Scientist: A tyrosine sits mid-site on one of the target's helices, between a leucine and a proline. The target is an HTH cro/C1-type domain-containing protein from Oceanospirillaceae, or possibly one domain of it, and the binder is a 79-residue minibinder.

Target: MLVLDSNAGVGLLIEELYLKPTGMSASEAAELCKLPEDEFNAILRGELPMNHKRALSLSRGFNTHISFFQNYIPKETNE

Starting binder: SEEERGKRIAKLLRRHMKIIAKHMGVDPKEVEDPFEEFIKENSDEMRKVVSRKQLLKVIQAFINYIVMATLKVKAERAQ

The two are predicted to dock like this:
Amino acid sequence: MLVLDSNAGVGLLIEELYLKPTGMSASEAAELCKLPEDEFNAILRGELPMNHKRALSLSRGFNTHISFFQNYIPKETNE
Amino acid sequence: SEEERGKRIAKLLRRHMKIIAKHMGVDPKEVEDPFEEFIKENSDEMRKVVSRKQLLKVIQAFINYIVMATLKVKAERAQ
């Protein structure tokens, strides 16, 4: 997969580290993260930028330190 | 067998380590010692994993552990 921007990078990360090894569906993962399924799928496809609210939802759902997902928040936004 | 299961999970976690280090800008070799420490300290739990939920817990714990180790390496590099 030749996807080099930060949006696509977080989707690859979620897919490779959480979904593939466990067999968890995107629907199950979205429910775990308490995100709308369409929003979660858009994150997986690299169609939505990472922001603090999304990073928090992912960190809580996957029980992973939020700094892991914050690395993908675009630096040009002063958030 | 439990031994084979533990080895398969350890192999999976080594792949996770490489992915995490790459995404965070650190050479995987710089976190090899923390990786081996985690495997040693958690080998019994890894051998007993038989469900998706148990596997997810191991993955979550490992990711958090390696993220912290990688951040330490990055902090040392910034000095």

How do they meet?

Colleague: Binder helices 1 and 3 cover that tyrosine, target Y18, and its surroundings, including L17, P21, T22, F62 and F68. All structures and changes in binding here are computed predictions, unconfirmed by measurement.

Scientist: The first round makes L55G, Q60M and N64K in binder helix 3. L55 touches target T22, while Q60 and N64 hydrogen-bond to the backbone of the target's F62 to H65 loop. What happens?

Colleague: It ranks far worse, with no reliable placement on the target. Glycine may weaken the helix, but the three swaps can't be separated.

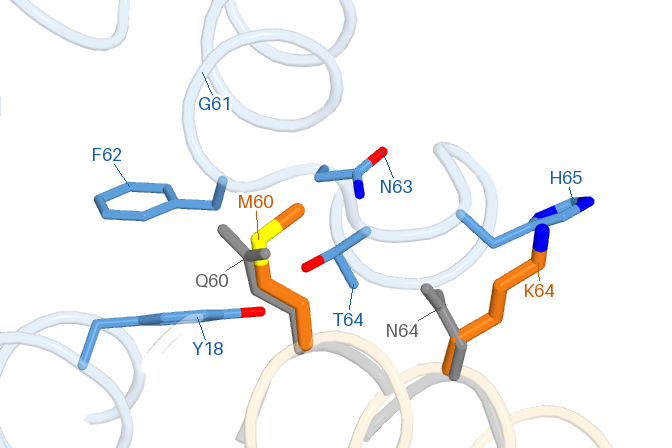
Q60M and N64K near target F62 to H65, overlaid on the earlier pose, with old side chains gray, new ones orange and target residues blue. Each close-up shows one of several predicted models, with close polar atoms joined by dashes; the description keeps to bonds found in a majority of the models.

Scientist: And Q60M alone? The glutamine lies against target F62 and N63.

Colleague: That ranks far better and becomes the baseline. M60 touches target Y18 and F62, while binder M24 gains target F68 and binder M68 gains target H65. A flexible, nonpolar chain among aromatic rings probably outweighs the lost hydrogen bond.

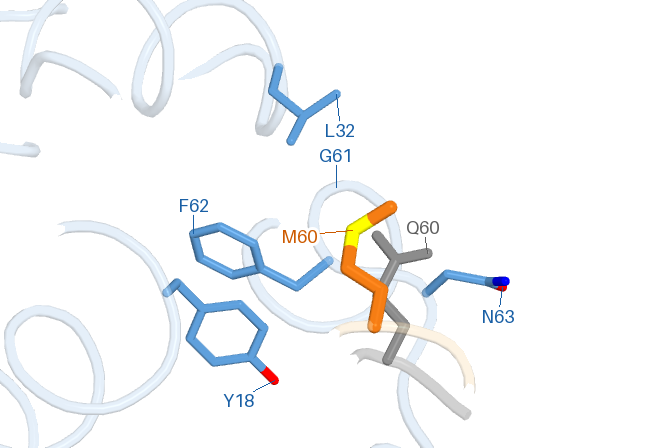
Q60M beside target Y18, F62 and N63.

Scientist: Next come M24Y, M60E and L71S. Binder M24 rests on target F68, M60 on Y18 and F62, and L71 on H65.

Colleague: The design ranks far worse, and its pose is uncertain. Burying a charge at 60 is one plausible cause.

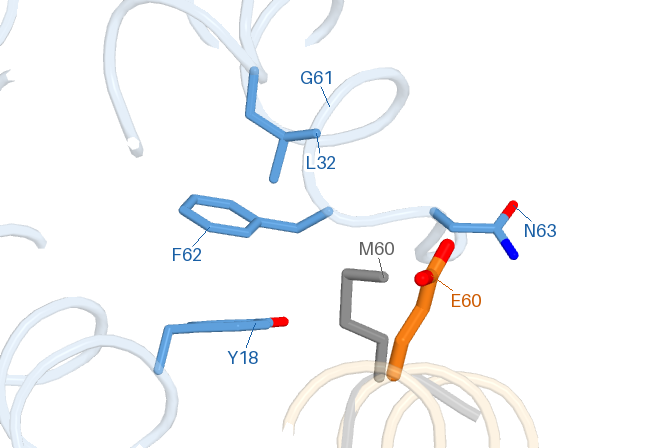
M60E near target Y18 and F62, overlaid on the earlier pose.

Scientist: What about I20V, in helix 1, where the isoleucine meets target F68?

Colleague: It ranks about level, so the baseline stays. Valine still reaches F68, suggesting the extra carbon matters little.

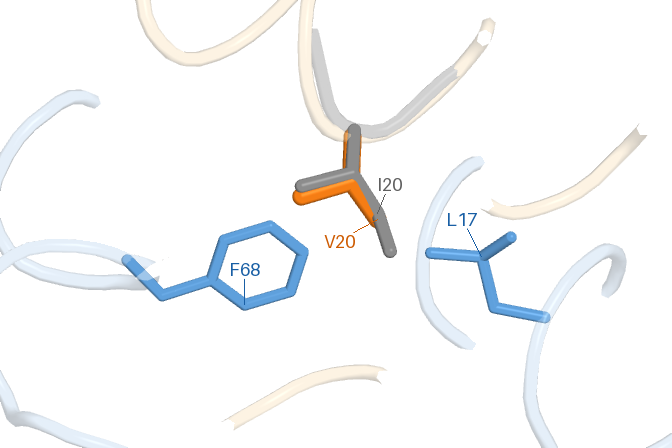
I20V with target L17 and F68.

Scientist: Now M24S, N64Q and V67I. Binder M24 and V67 touch target F68; N64 touches T64 and bonds to the H65 backbone.

Colleague: Together they rank worse. Q64 keeps that bond and I67 keeps F68, but S24 loses steady contact and binder I63 leaves F68. Thinner cover over that ring may be the cost.

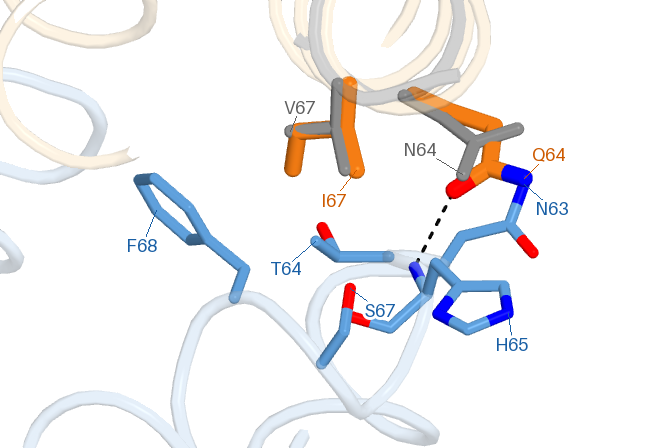
N64Q and V67I near target T64, H65 and F68.

Scientist: H16Y, M24H and N64L? Binder H16 and N64 bond to the target backbone at L17 and H65, and M24 contacts F68.

Colleague: This set ranks far worse and has no dependable pose. Leucine can't make N64's bond and tyrosine may not reproduce H16's, though neither is isolated.

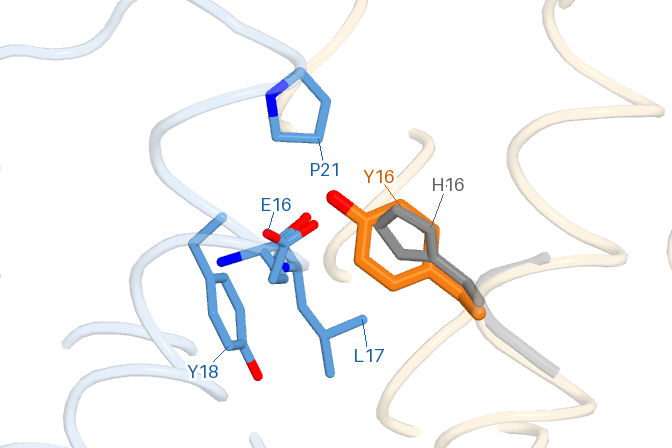
H16Y near target L17 and P21, overlaid on the earlier pose.

Scientist: Then H23S, P28A and I63V. Binder H23 contacts target L13, F68, N71 and Y72, P28 in helix 2 has no steady partner, and I63 meets L17, Y18 and F68.

Colleague: The trio ranks better, and all three carry forward. S23 makes a backbone hydrogen bond with target N71, V63 keeps Y18 and F68, and binder I59 regains Y18. A28 stays clear. Smaller side chains may let the helices settle closer, but no single swap earns the credit.

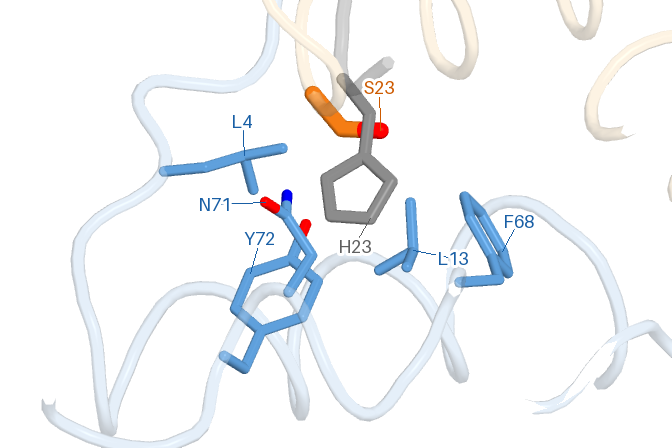
H23S with target L13, F68, N71 and Y72.

Scientist: How about L12P, R52Y, V63K and L71K? L12 touches target P21, R52 forms a salt bridge with E28, V63 meets Y18 and F68, and L71 meets H65 and S67.

Colleague: Far worse in rank, with no convincing complex. Proline disrupts helices, the salt bridge can't form, and lysine brings charge to aromatic rings; any could contribute.

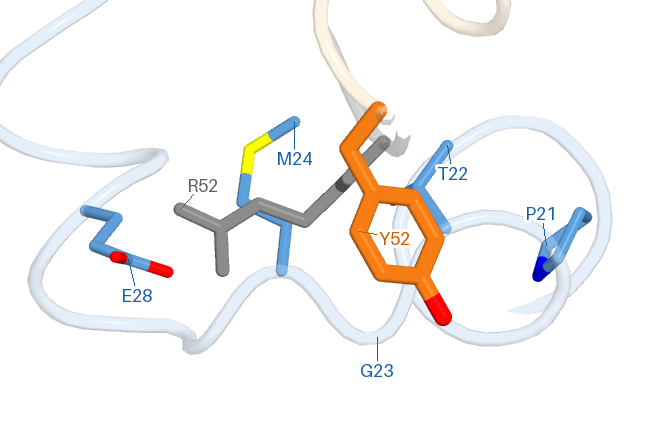
R52Y near target T22 and E28, overlaid on the earlier pose.

Scientist: M24L by itself, where the binder's methionine leans on target F68?

Colleague: It ranks worse, although leucine touches both F68 and N71. The contacts don't explain it; perhaps a branched chain fits less comfortably.

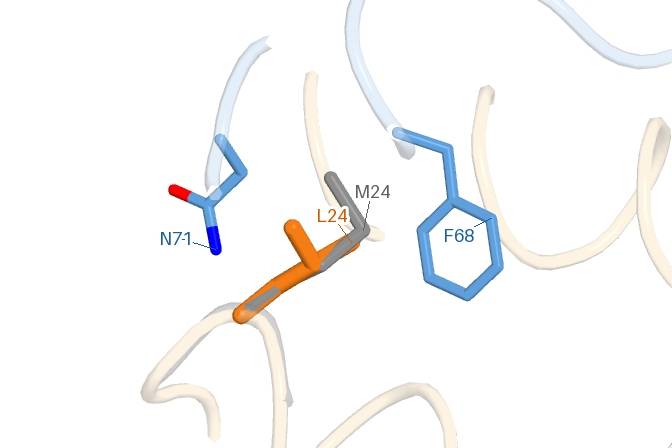
M24L beside target F68 and N71.

Scientist: K18R, I20V and K22G all fall in helix 1. K18 has no steady partner, I20 touches target F68, and K22 touches target M1.

Colleague: The ranking is essentially unchanged, and none is kept. V20 reaches target L17 and F68, while R18 and G22 make no lasting contact. The M1 contact seems dispensable.

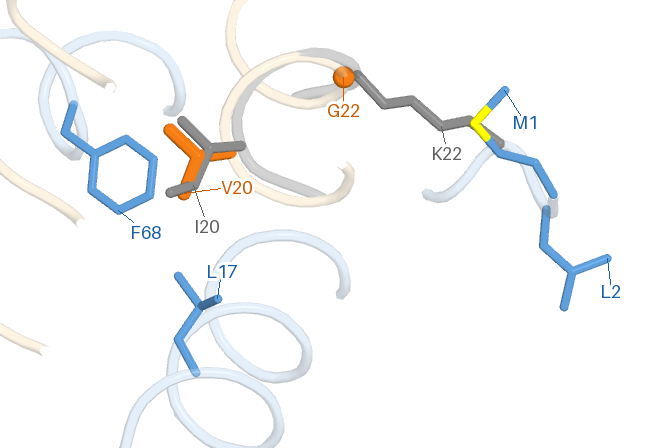
I20V and K22G with target M1, L17 and F68.

Scientist: L56Y, V63T and L71N? Binder L56 sits against the target's T22 and M24, V63 against Y18 and F68, and L71 against H65 and S67.

Colleague: They rank far worse. Y56 adds target L32 and N71 on the binder bonds to S67, but T63 only grazes the target, and binder I59 and M60 both lose Y18. Uncovering that tyrosine probably hurts.

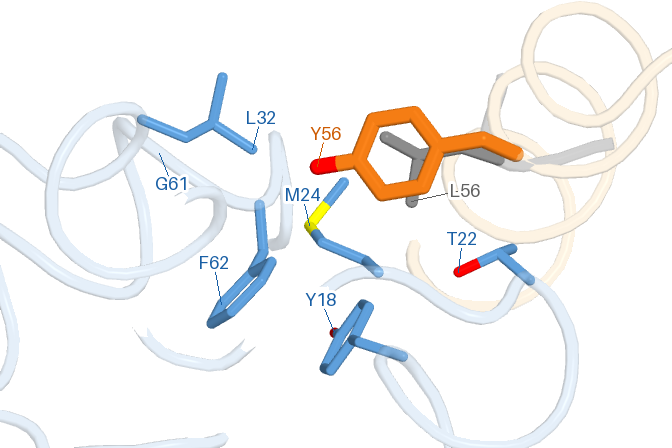
L56Y among target Y18, T22, M24 and L32.

Scientist: Take S23D, K29S, D33G and M60Q. S23 bonds to target N71, M60 touches Y18 and F62, and the helix 2 pair have no steady contacts.

Colleague: That combination ranks far worse. D23 bonds to target Y72, but Q60 trades Y18 for N63, and V63 loses F68. Undoing the earlier methionine gain likely explains part of it.

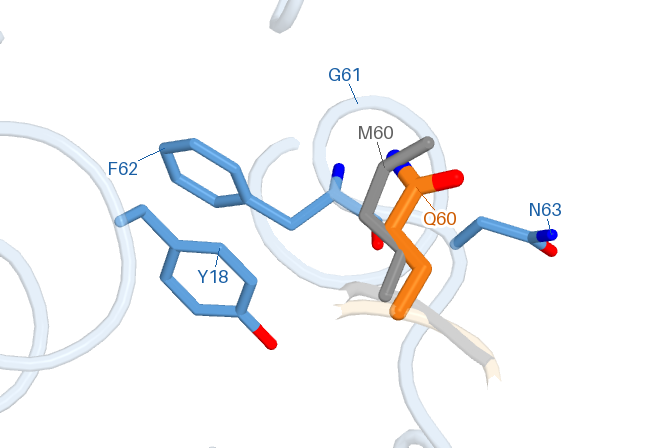
M60Q with target Y18, F62 and N63.

Scientist: What of I20V, K29S, S43A and Y65H? Of those binder residues, only I20 steadily touches the target, at F68.

Colleague: This ranks better, and all four join the baseline. V20 keeps F68 and the others stay out of contact, so contacts don't explain the gain. I20V alone is neutral, which suggests an indirect effect involving the rest, perhaps on the fold.

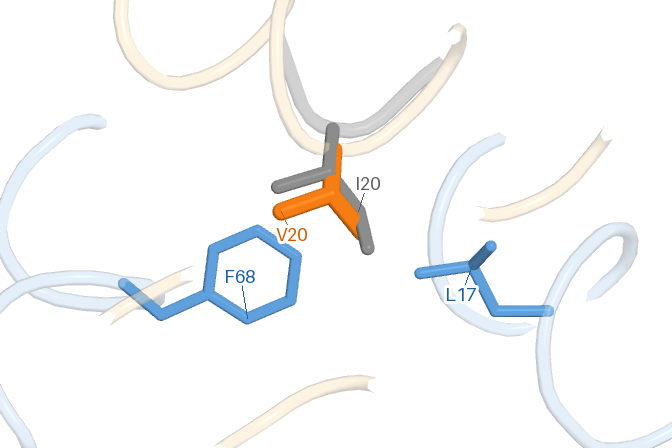
I20V next to target L17 and F68.

Scientist: M24Y alone, again replacing the binder methionine on target F68?

Colleague: Worse is how it ranks. Tyrosine touches target S67, F68 and N71 and adds hydrogen bonds, but binder S23 loses the bond it now has to Y72. As with leucine, methionine's slim flexibility may be missed.

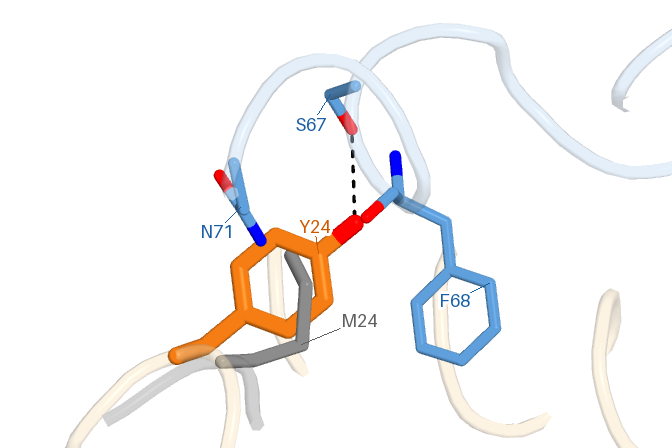
M24Y with target S67, F68 and N71.

Scientist: H16F, I59E and L71F? H16 bonds to the target's L17 backbone, I59 covers Y18 and P21, and L71 touches H65.

Colleague: The variant ranks far worse and can't be placed reliably. Phenylalanine can't supply H16's bond, and glutamate probably suits that nonpolar patch poorly.

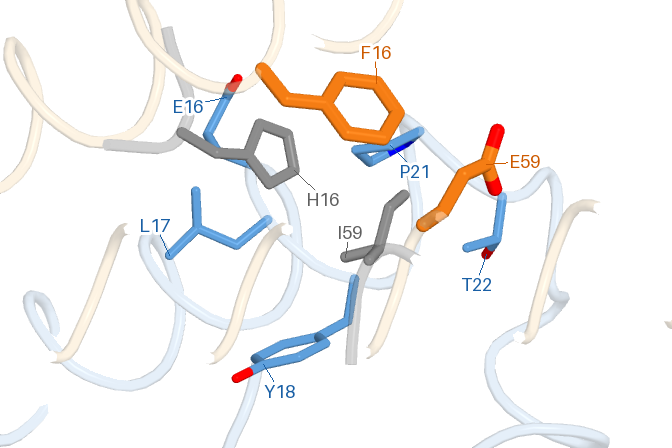
H16F and I59E near target L17, Y18 and P21.

Scientist: And M24H, R52L and L56E? Binder M24 meets target F68, R52 bonds to the G23 backbone, and L56 touches the target's T22 and M24.

Colleague: These rank far worse, again without a trustworthy pose. Losing arginine's bond or adding acid near target E28 could be responsible.

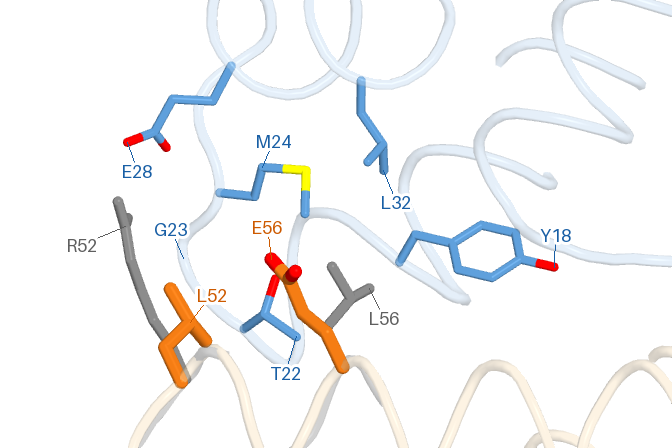
L56E and R52L near target T22, M24 and E28, overlaid on the earlier pose.

Scientist: L56M, where leucine touches the target's T22 and M24?

Colleague: Its rank barely moves, so leucine stays. Methionine keeps both contacts and adds target Y18, and binder R52 bonds to the T22 backbone. Either nonpolar chain seems adequate.

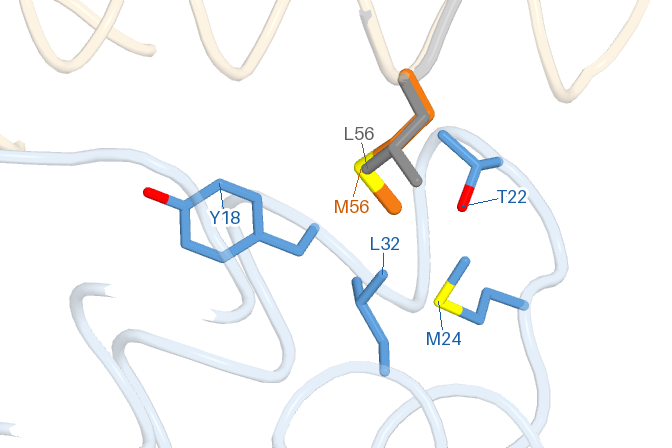
L56M with target Y18, T22, M24 and L32.

Scientist: Which design comes out best overall?

Colleague: The one carrying I20V, H23S, P28A, K29S, S43A, Q60M, I63V and Y65H. It ranks far better than the start, with a confidently predicted interface.

Final binder: SEEERGKRIAKLLRRHMKIVAKSMGVDASEVEDPFEEFIKENADEMRKVVSRKQLLKVIMAFVNHIVMATLKVKAERAQ

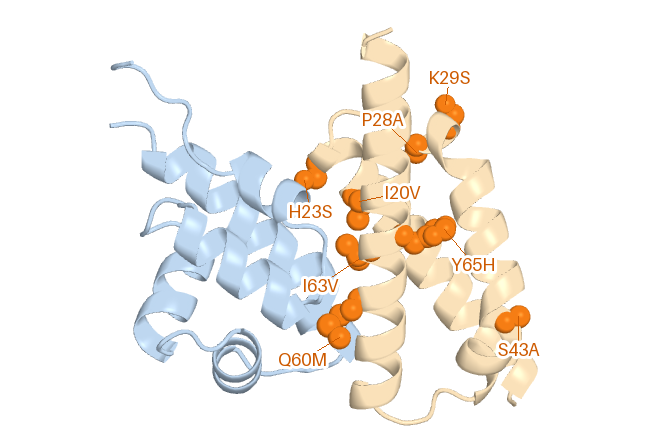
The final complex, with the target pale blue, the binder pale orange and side chains that differ from the start as orange spheres.

Scientist: So what does this target want?

Colleague: The predictions favor nonpolar cover over its aromatic rings. The clearest gain is binder M60 against target Y18 and F62, supported by I59 and V63. Around target F68, binder 20 accepts valine or isoleucine, V67 adds cover, and 24 prefers methionine to leucine or tyrosine. Binder 56 takes leucine or methionine.

Polar partners edge that patch: binder H16, R52 and N64 bond to target backbone, S23 to Y72, and R15 pairs with E16. The predictions disfavor designs with charged or polar residues at binder 56, 59, 60 or 63, or with L12P or L55G, though that evidence comes from combined swaps. Extra contacts alone don't ensure a better rank.